The target is RNA polymerase sigma-70 region 2 domain-containing protein, from Planctomycetota.

Target sequence: MDTSPSLLERLNHHPDAADWRRWYDLYTPLIRNWLGGLGLRFADVEDLVQDVLAVVVRRLPEFRHNARVGAFRKWLRGITVNCLREHLRAGKQCPVAADQAVLAERLDQLADEQSSMSQQWDAEHDRLVMRKLLEQVRATVEPTTWDVFEQFALNGRSAAQVAQQFRISTNAVFIAKSRVLQKLRQEAAGLIE

Starting binder, a 63-residue minibinder: MSDFSDAEIVILLILILALIVMEEVEERGGSLSPEERAELMKEFRKRVAKLRKRFEKAEEASQ

Predicted complex (target, then binder):
Amino acid sequence: MDTSPSLLERLNHHPDAADWRRWYDLYTPLIRNWLGGLGLRFADVEDLVQDVLAVVVRRLPEFRHNARVGAFRKWLRGITVNCLREHLRAGKQCPVAADQAVLAERLDQLADEQSSMSQQWDAEHDRLVMRKLLEQVRATVEPTTWDVFEQFALNGRSAAQVAQQFRISTNAVFIAKSRVLQKLRQEAAGLIE
Amino acid sequence: MSDFSDAEIVILLILILALIVMEEVEERGGSLSPEERAELMKEFRKRVAKLRKRFEKAEEASQ
């Protein structure tokens, strides 16, 4: 059983530059997509992305202290909403007043966990994070192990079909799937419910 | 090459949830009562339903 610490655990316990780079690569596209869907100017989105990242770096120890299982997505959404509120209050790069009213309504929706908008952000989080984690895990396993996993777990092939295709036992097919899923589970720990 | 569909992402999330449940069963060994096993399966099904609903709402919102 692989017991290596997850990305979130590494960030909480003496992270190096590579750990933060991996977090940046994982989350910058997500935060950009979240904010870009709100109709903000490109420069405002980029400023807010940097503001969110700075808050995350500063406040991650607080999250660890109060964390509940599966809470990181909600915590990150909250930071993003708060940074956006501060941006609007400052008035610097805000659209005209009518655009502010629309954004204020969207902020209220994002605070409601049951709203379609907050559900859309949460699904986008899981989608983007999972895609990135899969890319990272793929890089750490033998190419054949990955190909077996993809055929069996994702493409709906039976274990017997995959075993015949790759000239391995059906037991080896199950082992390949388990190995990839275990690595993925460890990297996803704390980030996804 | 790295474009996984929503359906594939949902499958993977469900598989990870199932793995978490299976590990809980293994850690407790064979000593789980039928009631405890039923509770774990009930929680697993609730999380799967919540996950599917989240992706369904996201798809509707993107229409």

Every structure and every outcome described here was computed, and none was measured in a lab.

### L15D, L17Y and A58S

The first candidate carried three mutations, L15D and L17Y on the binder's first helix and A58S on its second. It scored above the starting design, so all three were carried forward. Leu15 had packed on the target's Leu181. Asp15 kept that contact and added a salt bridge with the target's Lys177. Residue 17 went from no steady contact to a hydrogen bond with the target's Asp126, while residue 58 lost its packing on Gln120. A likely reason is that polar side chains suit the charged groups here, but the binder also shifted in its modelled pose, and the three effects can't be separated.

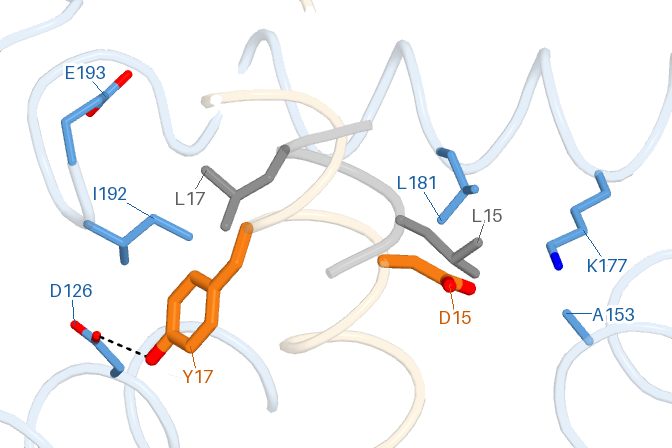
Close-up of L15D and L17Y, with the old side chains in gray, the new ones in orange and target residues including Asp126, Lys177 and Leu181 in blue. Each close-up shows one of several predicted models, with close polar atoms joined by dashes; a bond that most other predictions lack is treated as absent in the text.

### F4Y

This candidate changed one residue in the loop before the first helix, F4Y. It scored level with the working design, which stayed as it was. Phe4 packed on the target's Leu134, Glu135, Trp146 and Leu154, and its backbone hydrogen-bonded to Arg131. Tyr4 kept the backbone bond and the packing on Leu134 and Leu154, and its hydroxyl allowed new hydrogen bonds to Trp146 and Glu150. The new polar contacts probably just offset the packing that was lost.

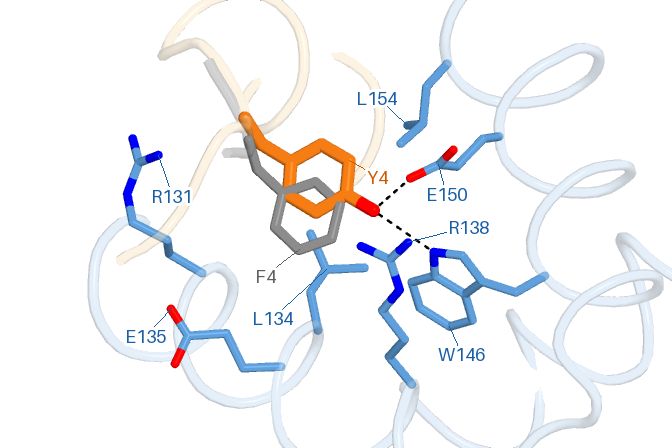
Close-up of F4Y with target residues including Arg131, Leu134, Trp146, Glu150 and Leu154.

### I9L

Here the only mutation was I9L, on the first helix. The predicted effect was negative, and Ile9 was kept. Both side chains packed on the same target residues, Arg127, Met130 and Arg131, so the contacts don't explain the drop. The two residues are equally greasy and differ only in where the chain branches, which suggests that shape matters at this spot.

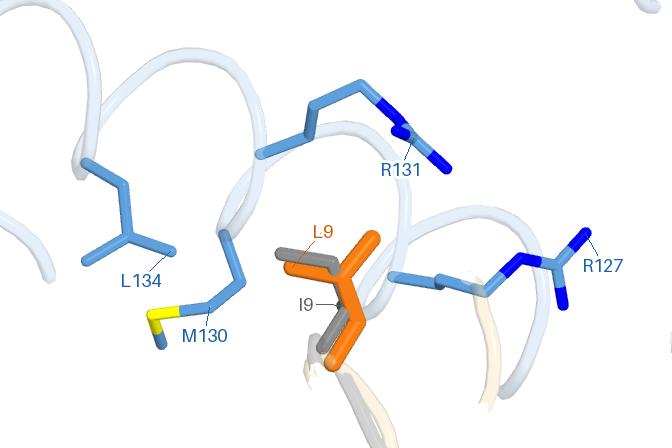
Close-up of I9L with target residues Arg127, Met130, Arg131 and Leu134.

### D15E, Y17F, I20V and R54L

Four mutations came together: D15E, Y17F and I20V on the first helix, and R54L on the second. The candidate scored far below the working design, and none was kept. Glu15 held the salt bridge with the target's Lys177 but lost the packing on Leu181. Phe17, with no hydroxyl, gave up the hydrogen bond to Asp126 and packed on Ile192 instead. The smaller Val20 no longer reached Glu193, and Leu54 swapped Gln120 for Ala123. Lost polar contacts and lost bulk may both have counted, but nothing here shows which mutation did the most harm.

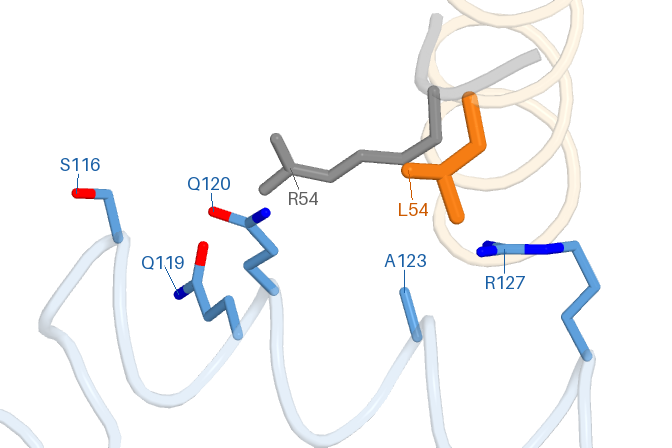
Close-up of R54L with target residues including Gln119, Gln120, Ala123 and Arg127.

### L13F, I16M, E27Q and R47Q

This candidate combined L13F, I16M and E27Q on the first helix with R47Q on the second. It, too, fell far below the working design and was dropped. The clearest loss was at residue 47: Arg47 had made a salt bridge with the target's Asp126 and a hydrogen bond to the backbone of Ile192, and Gln47 made no steady contact. Phe13 and Met16 still packed against the target, and residue 27 touched nothing before or after. Losing the positive charge at 47 is a plausible cause, though the pose moved and the other mutations can't be ruled out.

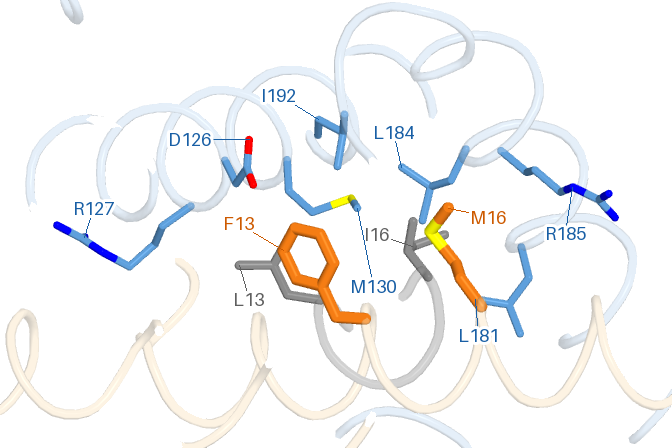
Close-up of L13F and I16M with target residues including Asp126, Met130, Arg185 and Ile192.

### A7S, I9L and I16L

All three mutations, A7S, I9L and I16L, sat on the first helix. The predicted effect was strongly negative, and the working design stood. Ile9 had packed on the target's Arg127, Met130 and Arg131, and Ile16 on Met130, Arg185 and Ile192, whereas Ala7 had no steady contact. The model could not place the mutated binder with confidence, so its new contacts can't be read. I9L had already scored below on its own, so it probably contributed, but the larger fall here can't be pinned on any one change.

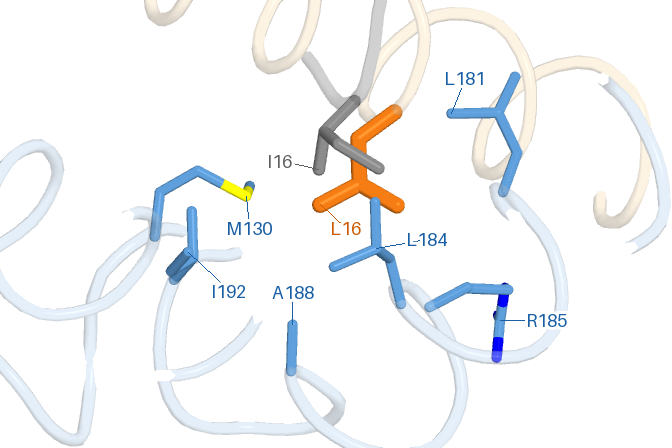
Close-up of I16L with target residues including Met130, Leu184, Arg185 and Ile192.

### S2A, E8L and I20L

Next came S2A in the opening loop, with E8L and I20L on the first helix. This candidate also scored far below, and nothing was carried forward. Before the change, Glu8 packed on the target's Leu154, Ile20 packed on Arg185 and Glu193, and Ser2 made no steady contact. Again there was no trustworthy placement to compare. Two of the mutations put leucine on the first helix, one of them in place of a charged residue, but the contacts can't say which change mattered.

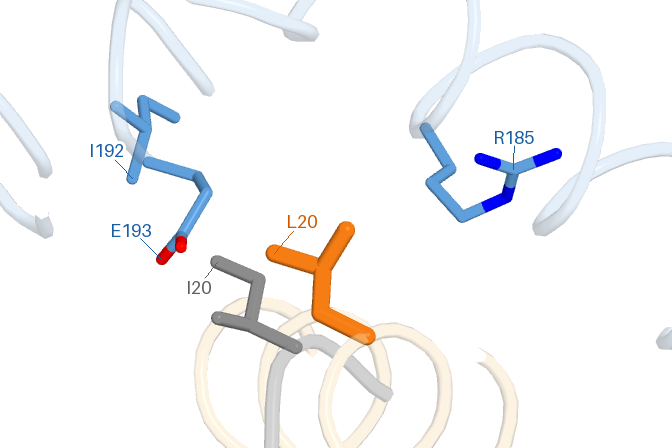
Close-up of I20L with target residues Arg185, Ile192 and Glu193.

### I11N

I11N was a single mutation on the first helix. It scored above the working design and became part of it. Ile11 had only brushed the target's Ala153, and Asn11 made no steady contact, so the gain did not come from residue 11 gripping the target. An exposed greasy side chain with little to pack against is often better replaced by a polar one, and that may be the reason. The pose also shifted: Tyr17 now hydrogen-bonded to the backbone of Ile192, and Leu13 packed on that same residue.

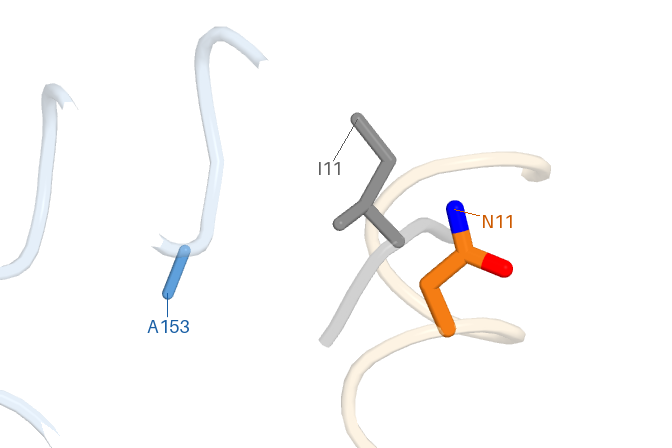
Close-up of I11N with target residue Ala153.

### L19I

The mutation was L19I, further along the first helix. It made no real difference to the score, and Leu19 stayed. Leu19 packed on the target's Leu181, Gln182 and Arg185, and Ile19 kept all but Gln182. The two side chains are similar in size and greasiness, which probably explains the tie.

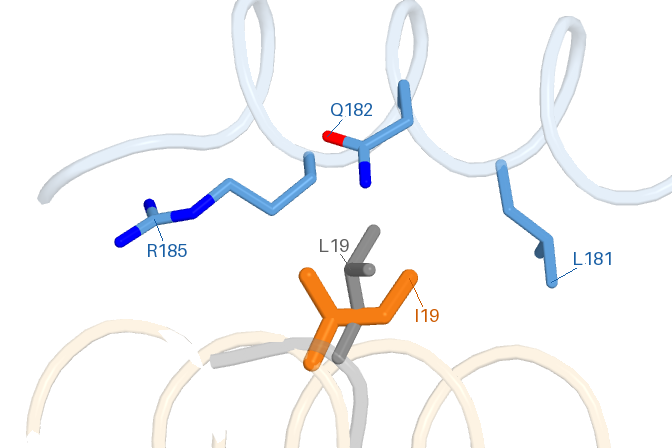
Close-up of L19I with target residues Leu181, Gln182 and Arg185.

### M1L

This candidate changed the first residue, M1L. It came out even with the working design, which was left alone. Met1 made only a glancing contact with the target's Arg138, and Leu1 made none that held. With so little contact to lose, a neutral result is unsurprising.

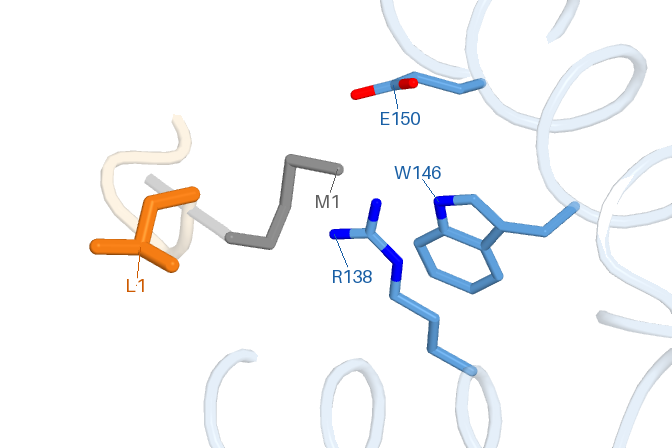
Close-up of M1L with target residues Arg138, Trp146 and Glu150.

### F4L, K53L, F55K and A61I

The mutations were F4L in the loop and K53L, F55K and A61I on the second helix. Together they scored below the working design and were discarded. Leu4 kept the backbone hydrogen bond to the target's Arg131 but packed only on Leu154, losing Arg131 and Leu134. Phe55 had packed on Ala123 and Asp126, while Lys55 merely grazed Arg127. Ile61 lost Ala61's contact with Gln120. Replacing two aromatic side chains probably cost packing, although the pose shifted and the shares can't be divided.

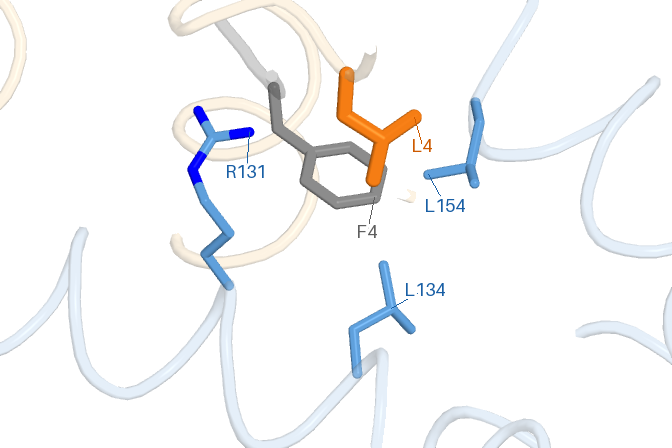
Close-up of F4L with target residues Arg131, Leu134 and Leu154.

### D3E, F4Y and D6Q

This set was D3E and F4Y in the loop, plus D6Q at the start of the first helix. The score was about the same, and the working design did not change. Glu3 gained a salt bridge with the target's Arg138 but sat near Glu150, which has the same charge. Tyr4 again hydrogen-bonded to Trp146 and Glu150. Gln6 replaced Asp6's salt bridge to Arg127 with a hydrogen bond and some packing. Gains and losses seem to have balanced.

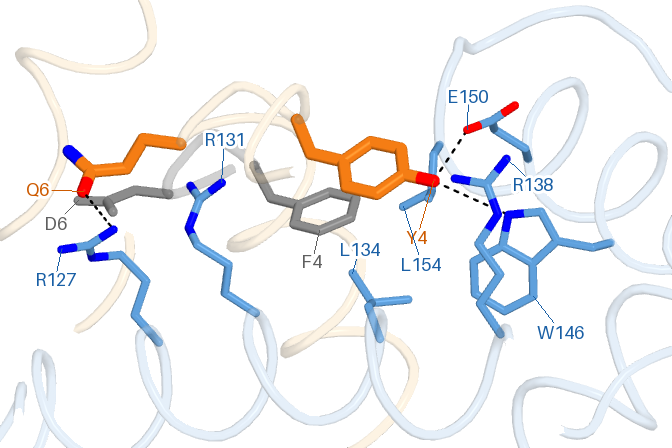
Close-up of F4Y and D6Q with target residues including Arg127, Arg131, Trp146 and Glu150.

### K50E

K50E reversed a charge on the second helix. The candidate drew level with the working design, and Lys50 was retained. Lys50 had no steady target contact, and Glu50 only skimmed Gln119. A side chain this loosely engaged probably has little influence, whatever its charge.

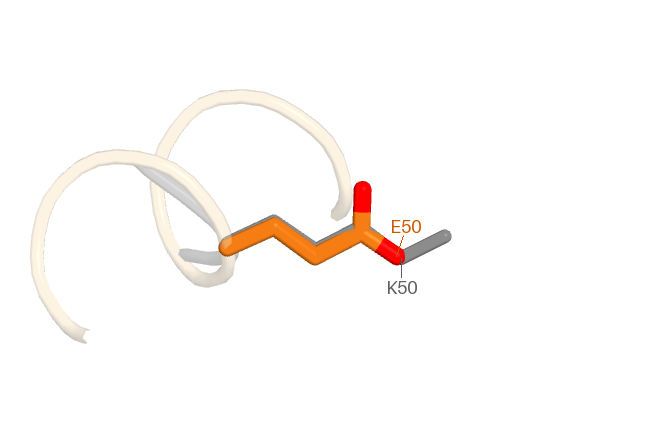
Close-up of K50E, where no target residue is close enough to be drawn.

### D3H, F4L, D15I and L19A

Four mutations were combined: D3H and F4L in the loop, D15I and L19A on the first helix. The candidate scored far below, and all four were dropped. Asp15 had held the salt bridge with the target's Lys177, Leu19 had packed on Leu181, Gln182 and Arg185, and Phe4 had packed on Arg131, Leu134 and Leu154. No reliable pose emerged with the replacements. Losing a charge at 15 and bulk at 19 could both have hurt, but the mutations were not tested apart.

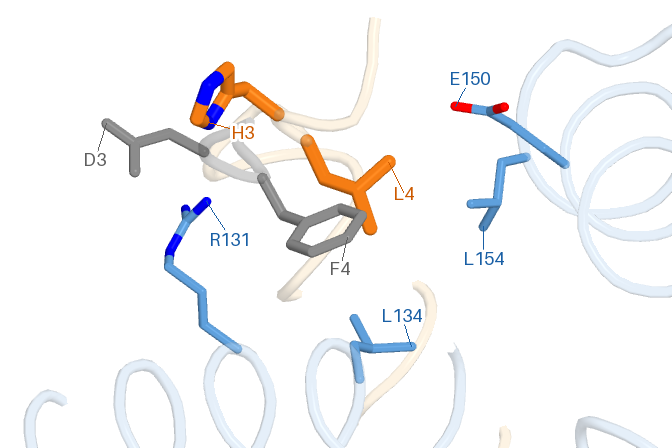
Close-up of D3H and F4L with target residues Arg131, Leu134, Glu150 and Leu154.

### F4Y, L13M, K53E and E59A

This candidate joined F4Y and L13M to K53E and E59A on the second helix. The predicted effect was positive, and all four were carried forward. The contacts hardly moved. Tyr4 kept its backbone bond to the target's Arg131 and its packing on Leu134 and Leu154, Met13 packed on Asp126, Met130 and Ile192 just as Leu13 had, Glu53 still only grazed Gln114 and Gln119, and residue 59 touched nothing. The contacts therefore don't account for the gain. F4Y alone had been neutral on an earlier version, so the benefit may lie elsewhere or in the combination.

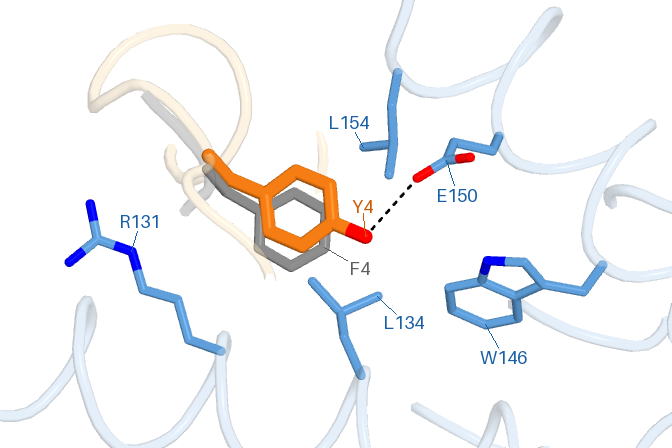
Close-up of F4Y with target residues including Arg131, Leu134, Trp146 and Leu154.

### L12A, M13H and K42R

L12A and M13H lay on the first helix and K42R on the second. The score was about level, so the working design stayed put. Leu12 had packed on the target's Met130, Leu134, Phe149, Leu154 and Leu184, and the much smaller Ala12 kept only the first two. His13 held Met13's packing and added a hydrogen bond to the backbone of Asp126, while residue 42 made no steady contact either way. That new bond may have helped offset the lost packing.

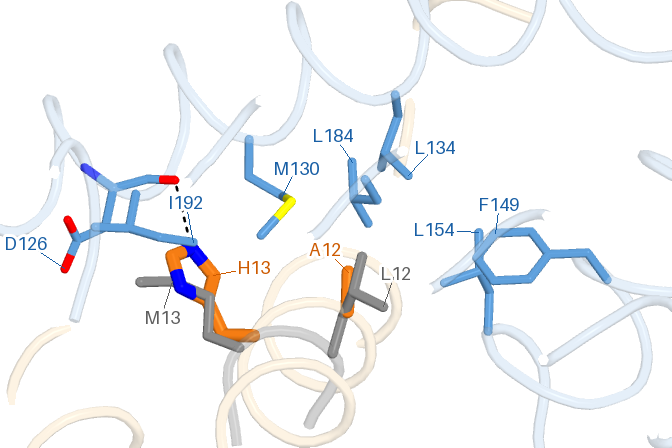
Close-up of L12A and M13H with target residues including Asp126, Met130, Phe149 and Leu184.

### I16Y, E23D, E53Y and R54Y

The mutations were I16Y and E23D on the first helix, with E53Y and R54Y on the second. The candidate scored below the working design and was not kept. Tyr16 actually touched more of the target, adding Met130, Leu184 and Ala188 to Arg185 and Ile192. Asp23 kept the salt bridge with Arg185 but lost the packing. Tyr54 hydrogen-bonded to Gln119 but could not replace Arg54's salt bridge with Asp126, and that lost charge pair may explain the drop better than any lack of contact.

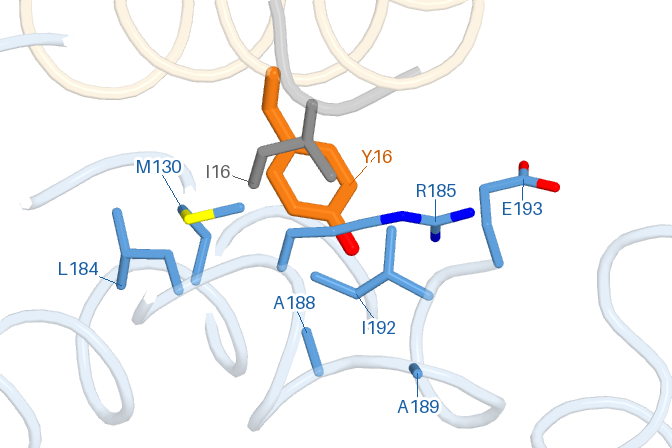
Close-up of I16Y with target residues including Met130, Leu184, Arg185 and Ile192.

### The final design and what this target wants

The best design overall was the working design after F4Y, L13M, K53E and E59A joined the earlier mutations, and it scored far above the start.

Final binder: MSDYSDAEIVNLMIDIYALIVMEEVEERGGSLSPEERAELMKEFRKRVAKLRERFEKSAEASQ

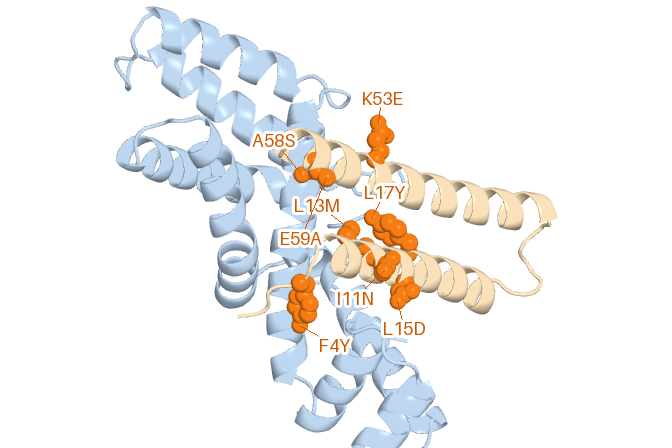
The whole final complex, with the target in pale blue, the binder in pale orange and the side chains that differ from the start as orange spheres.

The predictions favor a first helix whose greasy face covers the target's Met130, Leu181, Leu184 and Ile192. Isoleucine is the safest choice at 9, where leucine scored below even alone. Isoleucine also looks best at 16 and 20, though the alternatives there were tried only in groups. Residue 19 accepts leucine or isoleucine, and 13 tolerates leucine, methionine or histidine. In the loop, residue 4 works as phenylalanine or tyrosine, while leucine appeared only in losing groups.

Charge matters around that greasy patch. The predictions favor Asp15 facing Lys177, Tyr17 near Asp126 and Ile192, and Arg47 and Arg54 near Asp126, although the evidence for each comes from grouped mutations. Where the binder hardly touches the target, as at 11, a polar residue is favored over a greasy one. What to avoid is trading these charged side chains for neutral ones, or assuming that more contact means a better score: Tyr16 touched more of the target in a candidate that still scored below.